The starting design is a nanobody that sits across the strands of its target, a PqqD family protein from Pleurocapsales. CDR1, CDR2 and part of the framework cover the strands, while CDR3 runs along them and reaches a neighbouring helix.

Target sequence: MSIKITTNQSTTYKISQNHLYSEIADEAVILDLESGVYYGLNSVGVDIWQWLQQPQTKEKLLDLILEEYEVTPEQAEQDLQSILREMQAAKLLEVSEEEILN

Starting nanobody: QVQLVESGGGLVQAGGSLRLSCAASGRTFNIIATGWFRRAPGKEREFVATIFWKGESTFYTDSVKGRFTISRDHAKNTVSLQMNSLRPEDTAVYYCAAFGRPDPDSYLGRDMYWGQGTRVTVSA

In silico complex, binder last:
Amino acid sequence: MSIKITTNQSTTYKISQNHLYSEIADEAVILDLESGVYYGLNSVGVDIWQWLQQPQTKEKLLDLILEEYEVTPEQAEQDLQSILREMQAAKLLEVSEEEILN
Amino acid sequence: QVQLVESGGGLVQAGGSLRLSCAASGRTFNIIATGWFRRAPGKEREFVATIFWKGESTFYTDSVKGRFTISRDHAKNTVSLQMNSLRPEDTAVYYCAAFGRPDPDSYLGRDMYWGQGTRVTVSA
């Protein structure tokens, strides 16, 4: 029997520890010490990065975005999913999740 | 759109010193960090030192702390790496890399430029 259901309701995200970070006005530059790659964050990315200094669920991050920015919930969710995927691919995130089977 | 030219490499005896320089030209107004990386024979490229331009915060890999100093000359758009107390293990091609300011429309950007490298050989 194959069960193919995942949920991110218990998923939390937090910035990993193996990097250098420097703010420049409302933007930032990161050096990932493991890969040796620099990354840049725009102003929205910086806010998300700062919130991720503590473990956060996707739902909480979405709430924070909607409180801070004048965007639709649909656009905010798309942007949030995109940046979390990019940060995870760059190994800038620690992700904890619980698998739920149906 | 940014060109980086390294200079200052060469042959030096262990215990000696060299000063590498990285000159940037082109559309340099967007550069916000510069770093030095090195590739020893048969090894992967590794991080050596970086300077973030605003605030001029510096960071070094552990094996070079206290021996290498990265610095920036604002007027010449150059970044230098002073390498003291050199060891044979420091033998490598040294690359300068620069990182450009992110696109305002991109949450996470990777706009990096690389020089062609300068060879440093440290003899016993």

All structures and binding effects here are computed rather than measured. Numbering is sequential along each chain, not an antibody scheme, and residues belong to the nanobody unless marked as the target's.

## Variant 1

Problem: Evaluate Y107→A in CDR3: better binder, worse binder, or equivalent?

Solution: About equivalent, as predicted. Alanine gives up contact with target V44 and D79 but still touches target I83 and keeps the backbone hydrogen bond to target N42, so the ring seems dispensable. The start remains the running best.

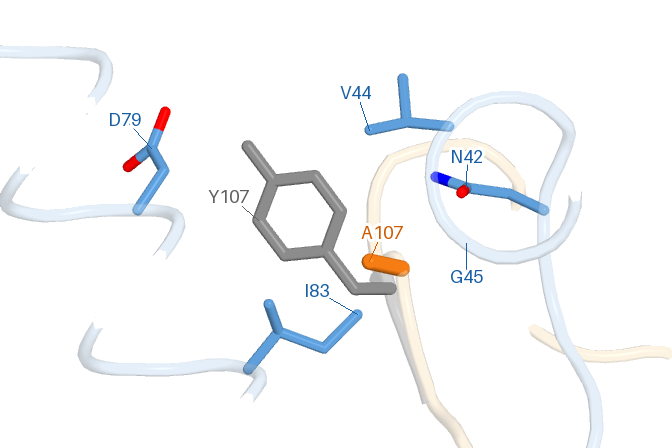
Y107→A near target N42, D79 and I83, with the old side chain gray, the new one orange and target residues blue. Here and below, any dashes link polar atoms that lie close in one sampled model; the text follows the consensus of the predictions, so the two can differ.

## Variant 2

Problem: Would S106→R with L108→F, both in CDR3, be a gain or a loss?

Solution: Neither is predicted, and neither substitution is kept. Position 106 bonds to target N42 through its backbone, which arginine also does. F108 fills leucine's largely hydrophobic site and adds target I83 and A90, without evident benefit.

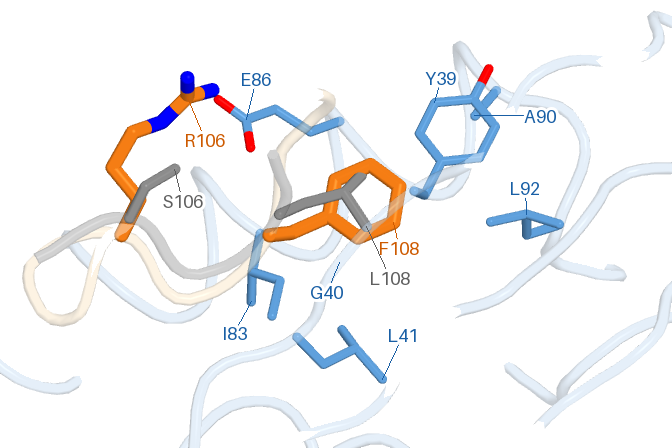
S106→R and L108→F near target Y39, L41 and I83.

## Variant 3

Problem: Up, down, or flat: how do Y107→L and L108→F affect binding?

Solution: Flat, in the model. L107 preserves tyrosine's packing but cannot hydrogen-bond to target D79, while F108 again reaches further along the helix. The running best stands.

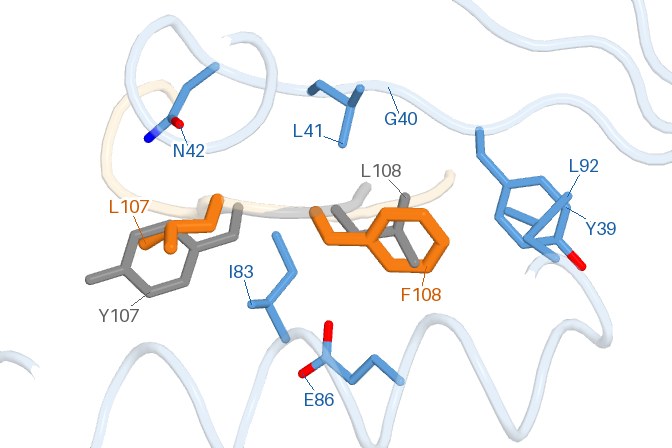
Y107→L and L108→F near target Y39, N42 and I83.

## Variant 4

Problem: Should we expect F99→L in CDR3 to leave binding intact, or change it?

Solution: Expect a change for the better. Leucine stays against target Y38 and Y39 but releases target V29 and G40. In CDR2, W53 gains a hydrogen bond to target S22 and contact with target I24, which I32 and K54 leave. The smaller side chain may let the nanobody settle differently. This becomes the running best.

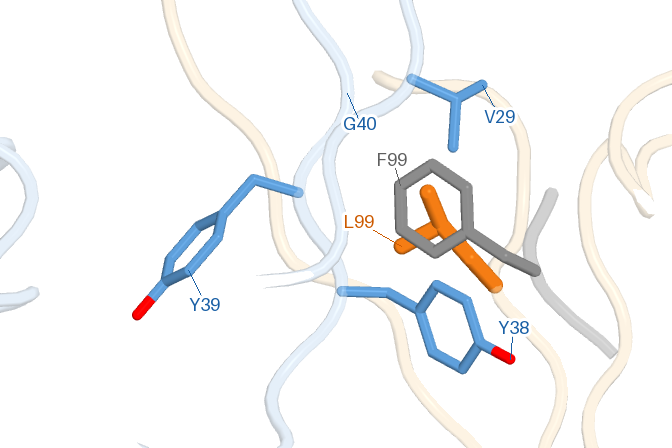
F99→L near target V29, Y38 and Y39.

## Variant 5

Problem: What does W53→F in CDR2 do to affinity?

Solution: It lowers predicted affinity and is dropped. Tryptophan hydrogen-bonds to target S22 and lies against target I24, E27, A28 and V29. Phenylalanine, smaller and lacking the ring NH, finds no lasting contact.

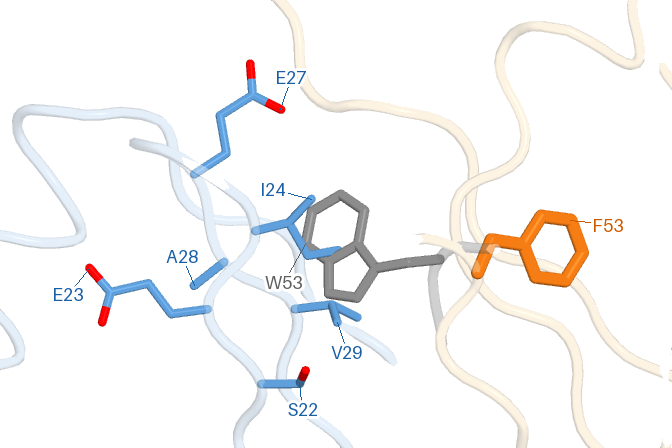
W53→F near target S22, I24 and V29.

## Variant 6

Problem: Do W53→Y and L108→Y leave binding intact?

Solution: No, they impair modelled binding and are discarded. Y53 loses tryptophan's hold despite its hydroxyl. Y108 leaves target Y39, L41, M87 and L92 and hydrogen-bonds to target S82, perhaps because its polar tip suits the hydrophobic site poorly. Either substitution could be responsible.

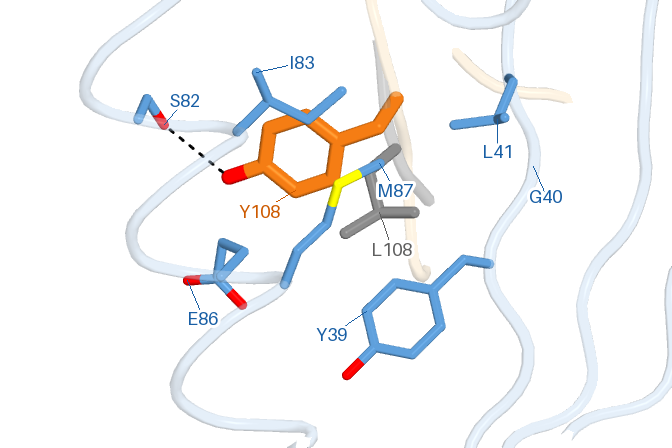
L108→Y near target Y39, S82 and E86.

## Variant 7

Problem: Evaluate W53→Y with R101→E in CDR3: better, worse, or equivalent?

Solution: A worse binder is predicted, so the running best stays. Y53 again disengages, and the salt bridge from R101 to target E27 gives way to neighbouring negative charges. Both plausibly hurt.

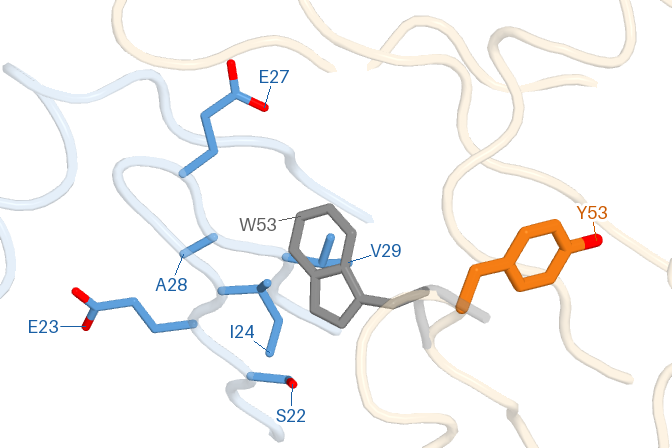
W53→Y near target S22, I24 and E27.

## Variant 8

Problem: Would F59→M in CDR2 be a gain or a loss?

Solution: A large predicted loss, so F59 stays. Methionine still touches target L20 and adds target S22, but F47 and F52 lose target L20, and A33 loses target Y38. The rigid ring may organize its aromatic neighbours as a flexible chain cannot.

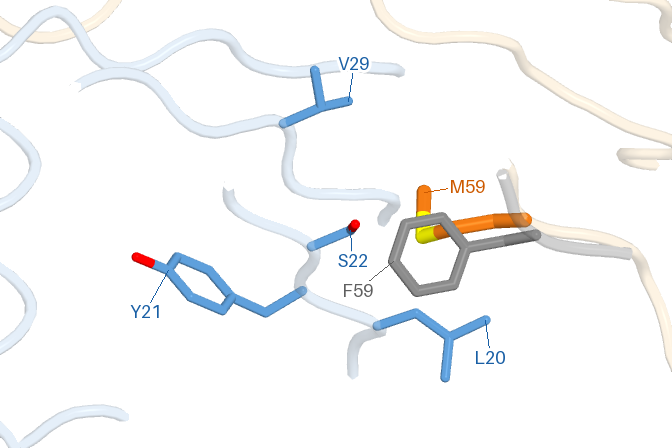
F59→M near target L20 and S22, with the old binder laid onto the new pose.

## Variant 9

Problem: Up, down, or flat: how do P102→L and M112→Q in CDR3 affect binding?

Solution: Computed binding is flat, and the pair is set aside. L102 touches target G40 as proline does. Q112 retains methionine's packing and adds hydrogen bonds to the backbone of target G36 and Y38, while T50 loses its packing against target Y38.

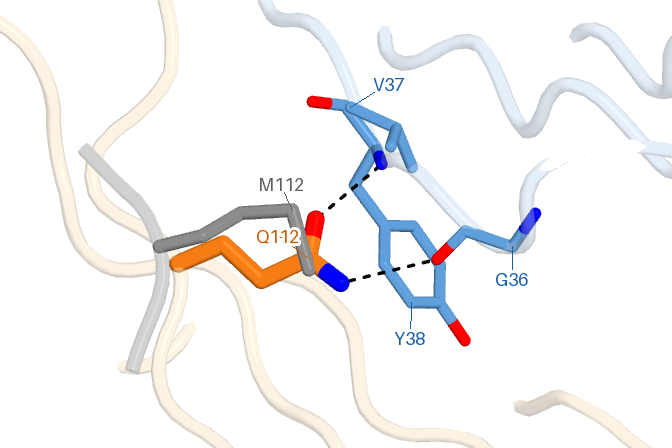
M112→Q near target G36, V37 and Y38.

## Variant 10

Problem: Should we expect G35→Y in CDR1 with R101→K to change binding?

Solution: Expect a change much for the worse; neither is kept. The complex cannot be modelled reliably, so the new contacts are unknown. G35 bonds through its backbone to target Y38, where a ring probably has no room. Lysine retains the charge that pairs with target E27, though its effect is not isolated.

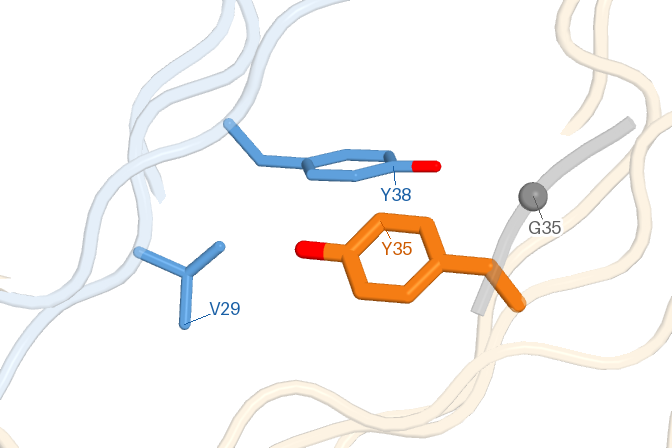
G35→Y near target V29 and Y38.

## Variant 11

Problem: What do Y107→A and M112→Q together do to affinity?

Solution: They raise predicted affinity and join F99→L in the running best. A107 keeps its backbone bond to target N42, and the Q112 amide again bonds to the backbone of target G36 and Y38. Each substitution appears earlier in a neutral variant, and the contacts do not explain why this combination helps.

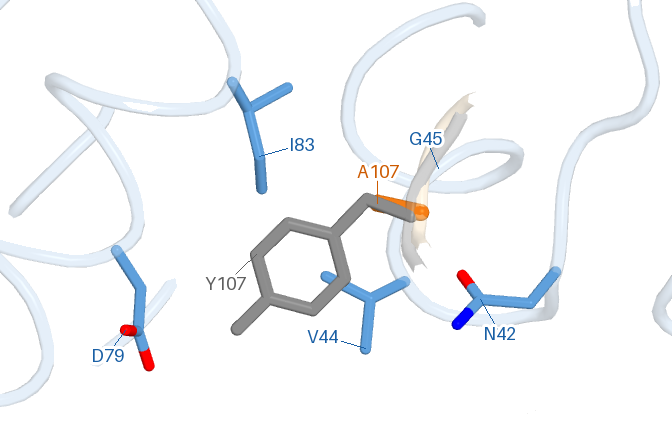
Y107→A near target N42, D79 and I83.

## Variant 12

Problem: Do F52→I and W53→R in CDR2 leave binding intact?

Solution: No, predicted binding weakens, and both are dropped. I52 keeps target S22 and V29 and gains target I24, but loses the ring's reach to target L20, Y21, L31 and Y38. R53 finds no stable partner. This surface seems to prefer broad aromatic side chains.

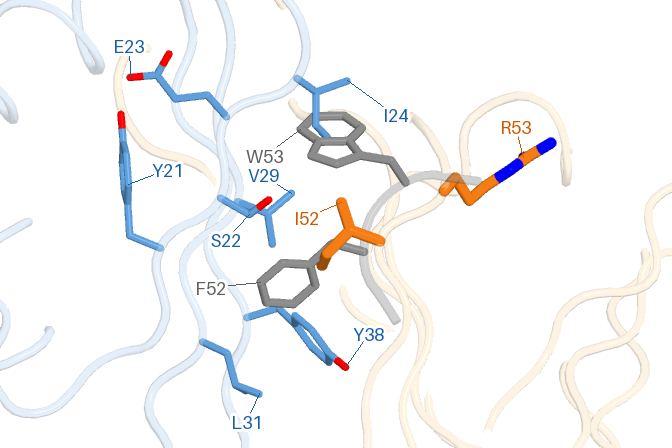
F52→I and W53→R near target S22, V29 and L31.

## Variant 13

Problem: Evaluate F59→L with S106→L: better, worse, or equivalent?

Solution: Far worse in the model, leaving the running best unchanged. L59 still touches target L20 and L106 still bonds to target N42, but F52 loses target L20, Y21 and L31. The resemblance to F59→M points to position 59 without proving it.

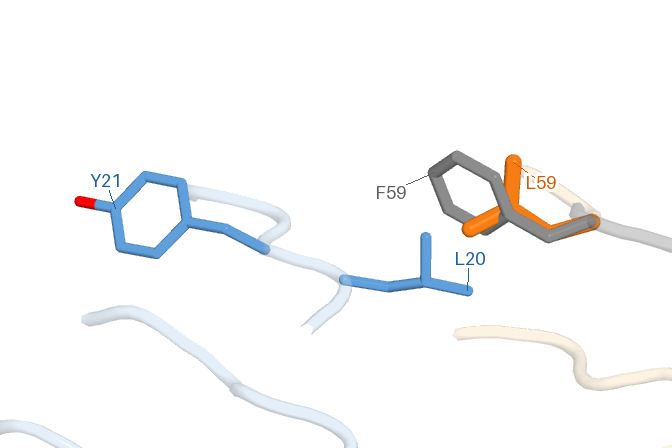
F59→L near target L20 and Y21.

## Variant 14

Problem: Would F52→S with Q112→V be a gain or a loss?

Solution: A large computed loss, and neither is carried forward. No trustworthy arrangement of the complex emerges. Serine presumably cannot replace the wide hydrophobic footprint of F52, and valine has no amide to offer the target's backbone.

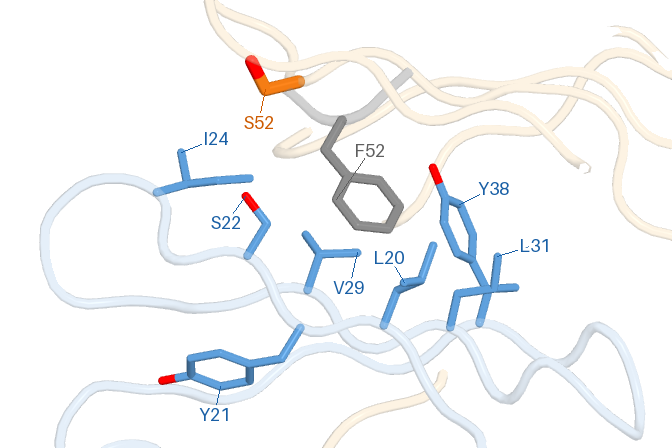
F52→S near target L20, V29 and Y38.

## Variant 15

Problem: Should we expect A107→T and G109→L in CDR3 to change binding?

Solution: Expect a sharp decline; the running best holds. Both positions keep their backbone bonds, to target N42 and G40 respectively, yet F52 loses target L31 and W53 loses target S22 and E27. Added bulk, perhaps where glycine lies close to the strand, may shift the nanobody and loosen CDR2.

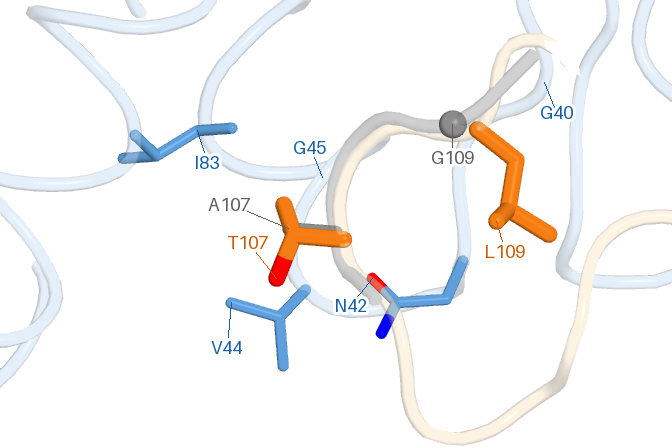
A107→T and G109→L near target G40, N42 and I83.

## Variant 16

Problem: What do I32→L in CDR1 and R110→T in CDR3 do to affinity?

Solution: They raise modelled affinity, and both are kept. L32 touches target V29 as isoleucine does. T110 gives up target V37, stays against target Y39 and adds a hydrogen bond to the backbone of target Y38. That bond is a plausible cause, although neither substitution is tested alone.

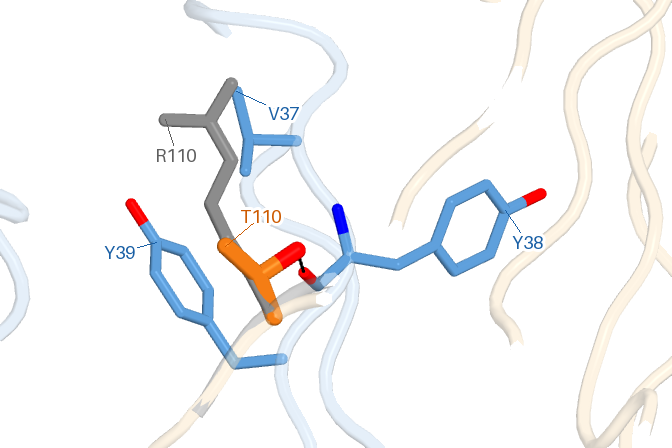
R110→T near target V37, Y38 and Y39.

## The best design

Variant 16 is the best overall. It carries I32→L, F99→L, Y107→A, R110→T and M112→Q, and is predicted to bind far better than the start.

Final sequence: QVQLVESGGGLVQAGGSLRLSCAASGRTFNILATGWFRRAPGKEREFVATIFWKGESTFYTDSVKGRFTISRDHAKNTVSLQMNSLRPEDTAVYYCAALGRPDPDSALGTDQYWGQGTRVTVSA

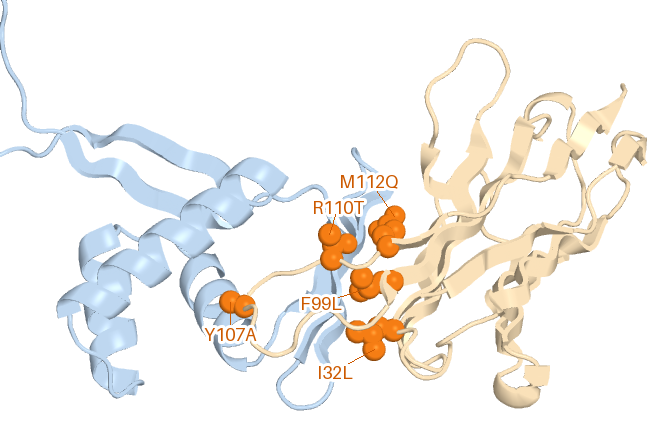
The final complex, with the target pale blue, the binder pale orange and side chains that differ from the start as orange spheres.

## What this target wants

The predictions favor an aromatic CDR2 over the target strands bearing L20, S22, I24 and V29: F52 for broad packing, W53 for packing plus a hydrogen bond, and F59 apparently for support. Every variant replacing one of these fares worse.

Along target G36 to N42, they favor leucine over phenylalanine at 99, backbone pairing from 107 and 109, and polar side chains at 110 and 112 that bond to the target's backbone. Alanine suffices at 107, and leucine or phenylalanine suits the hydrophobic site around 108.

On the weaker evidence of paired substitutions, they argue against bulk at G35 or G109, tyrosine at 108, and a negative charge at 101 facing target E27.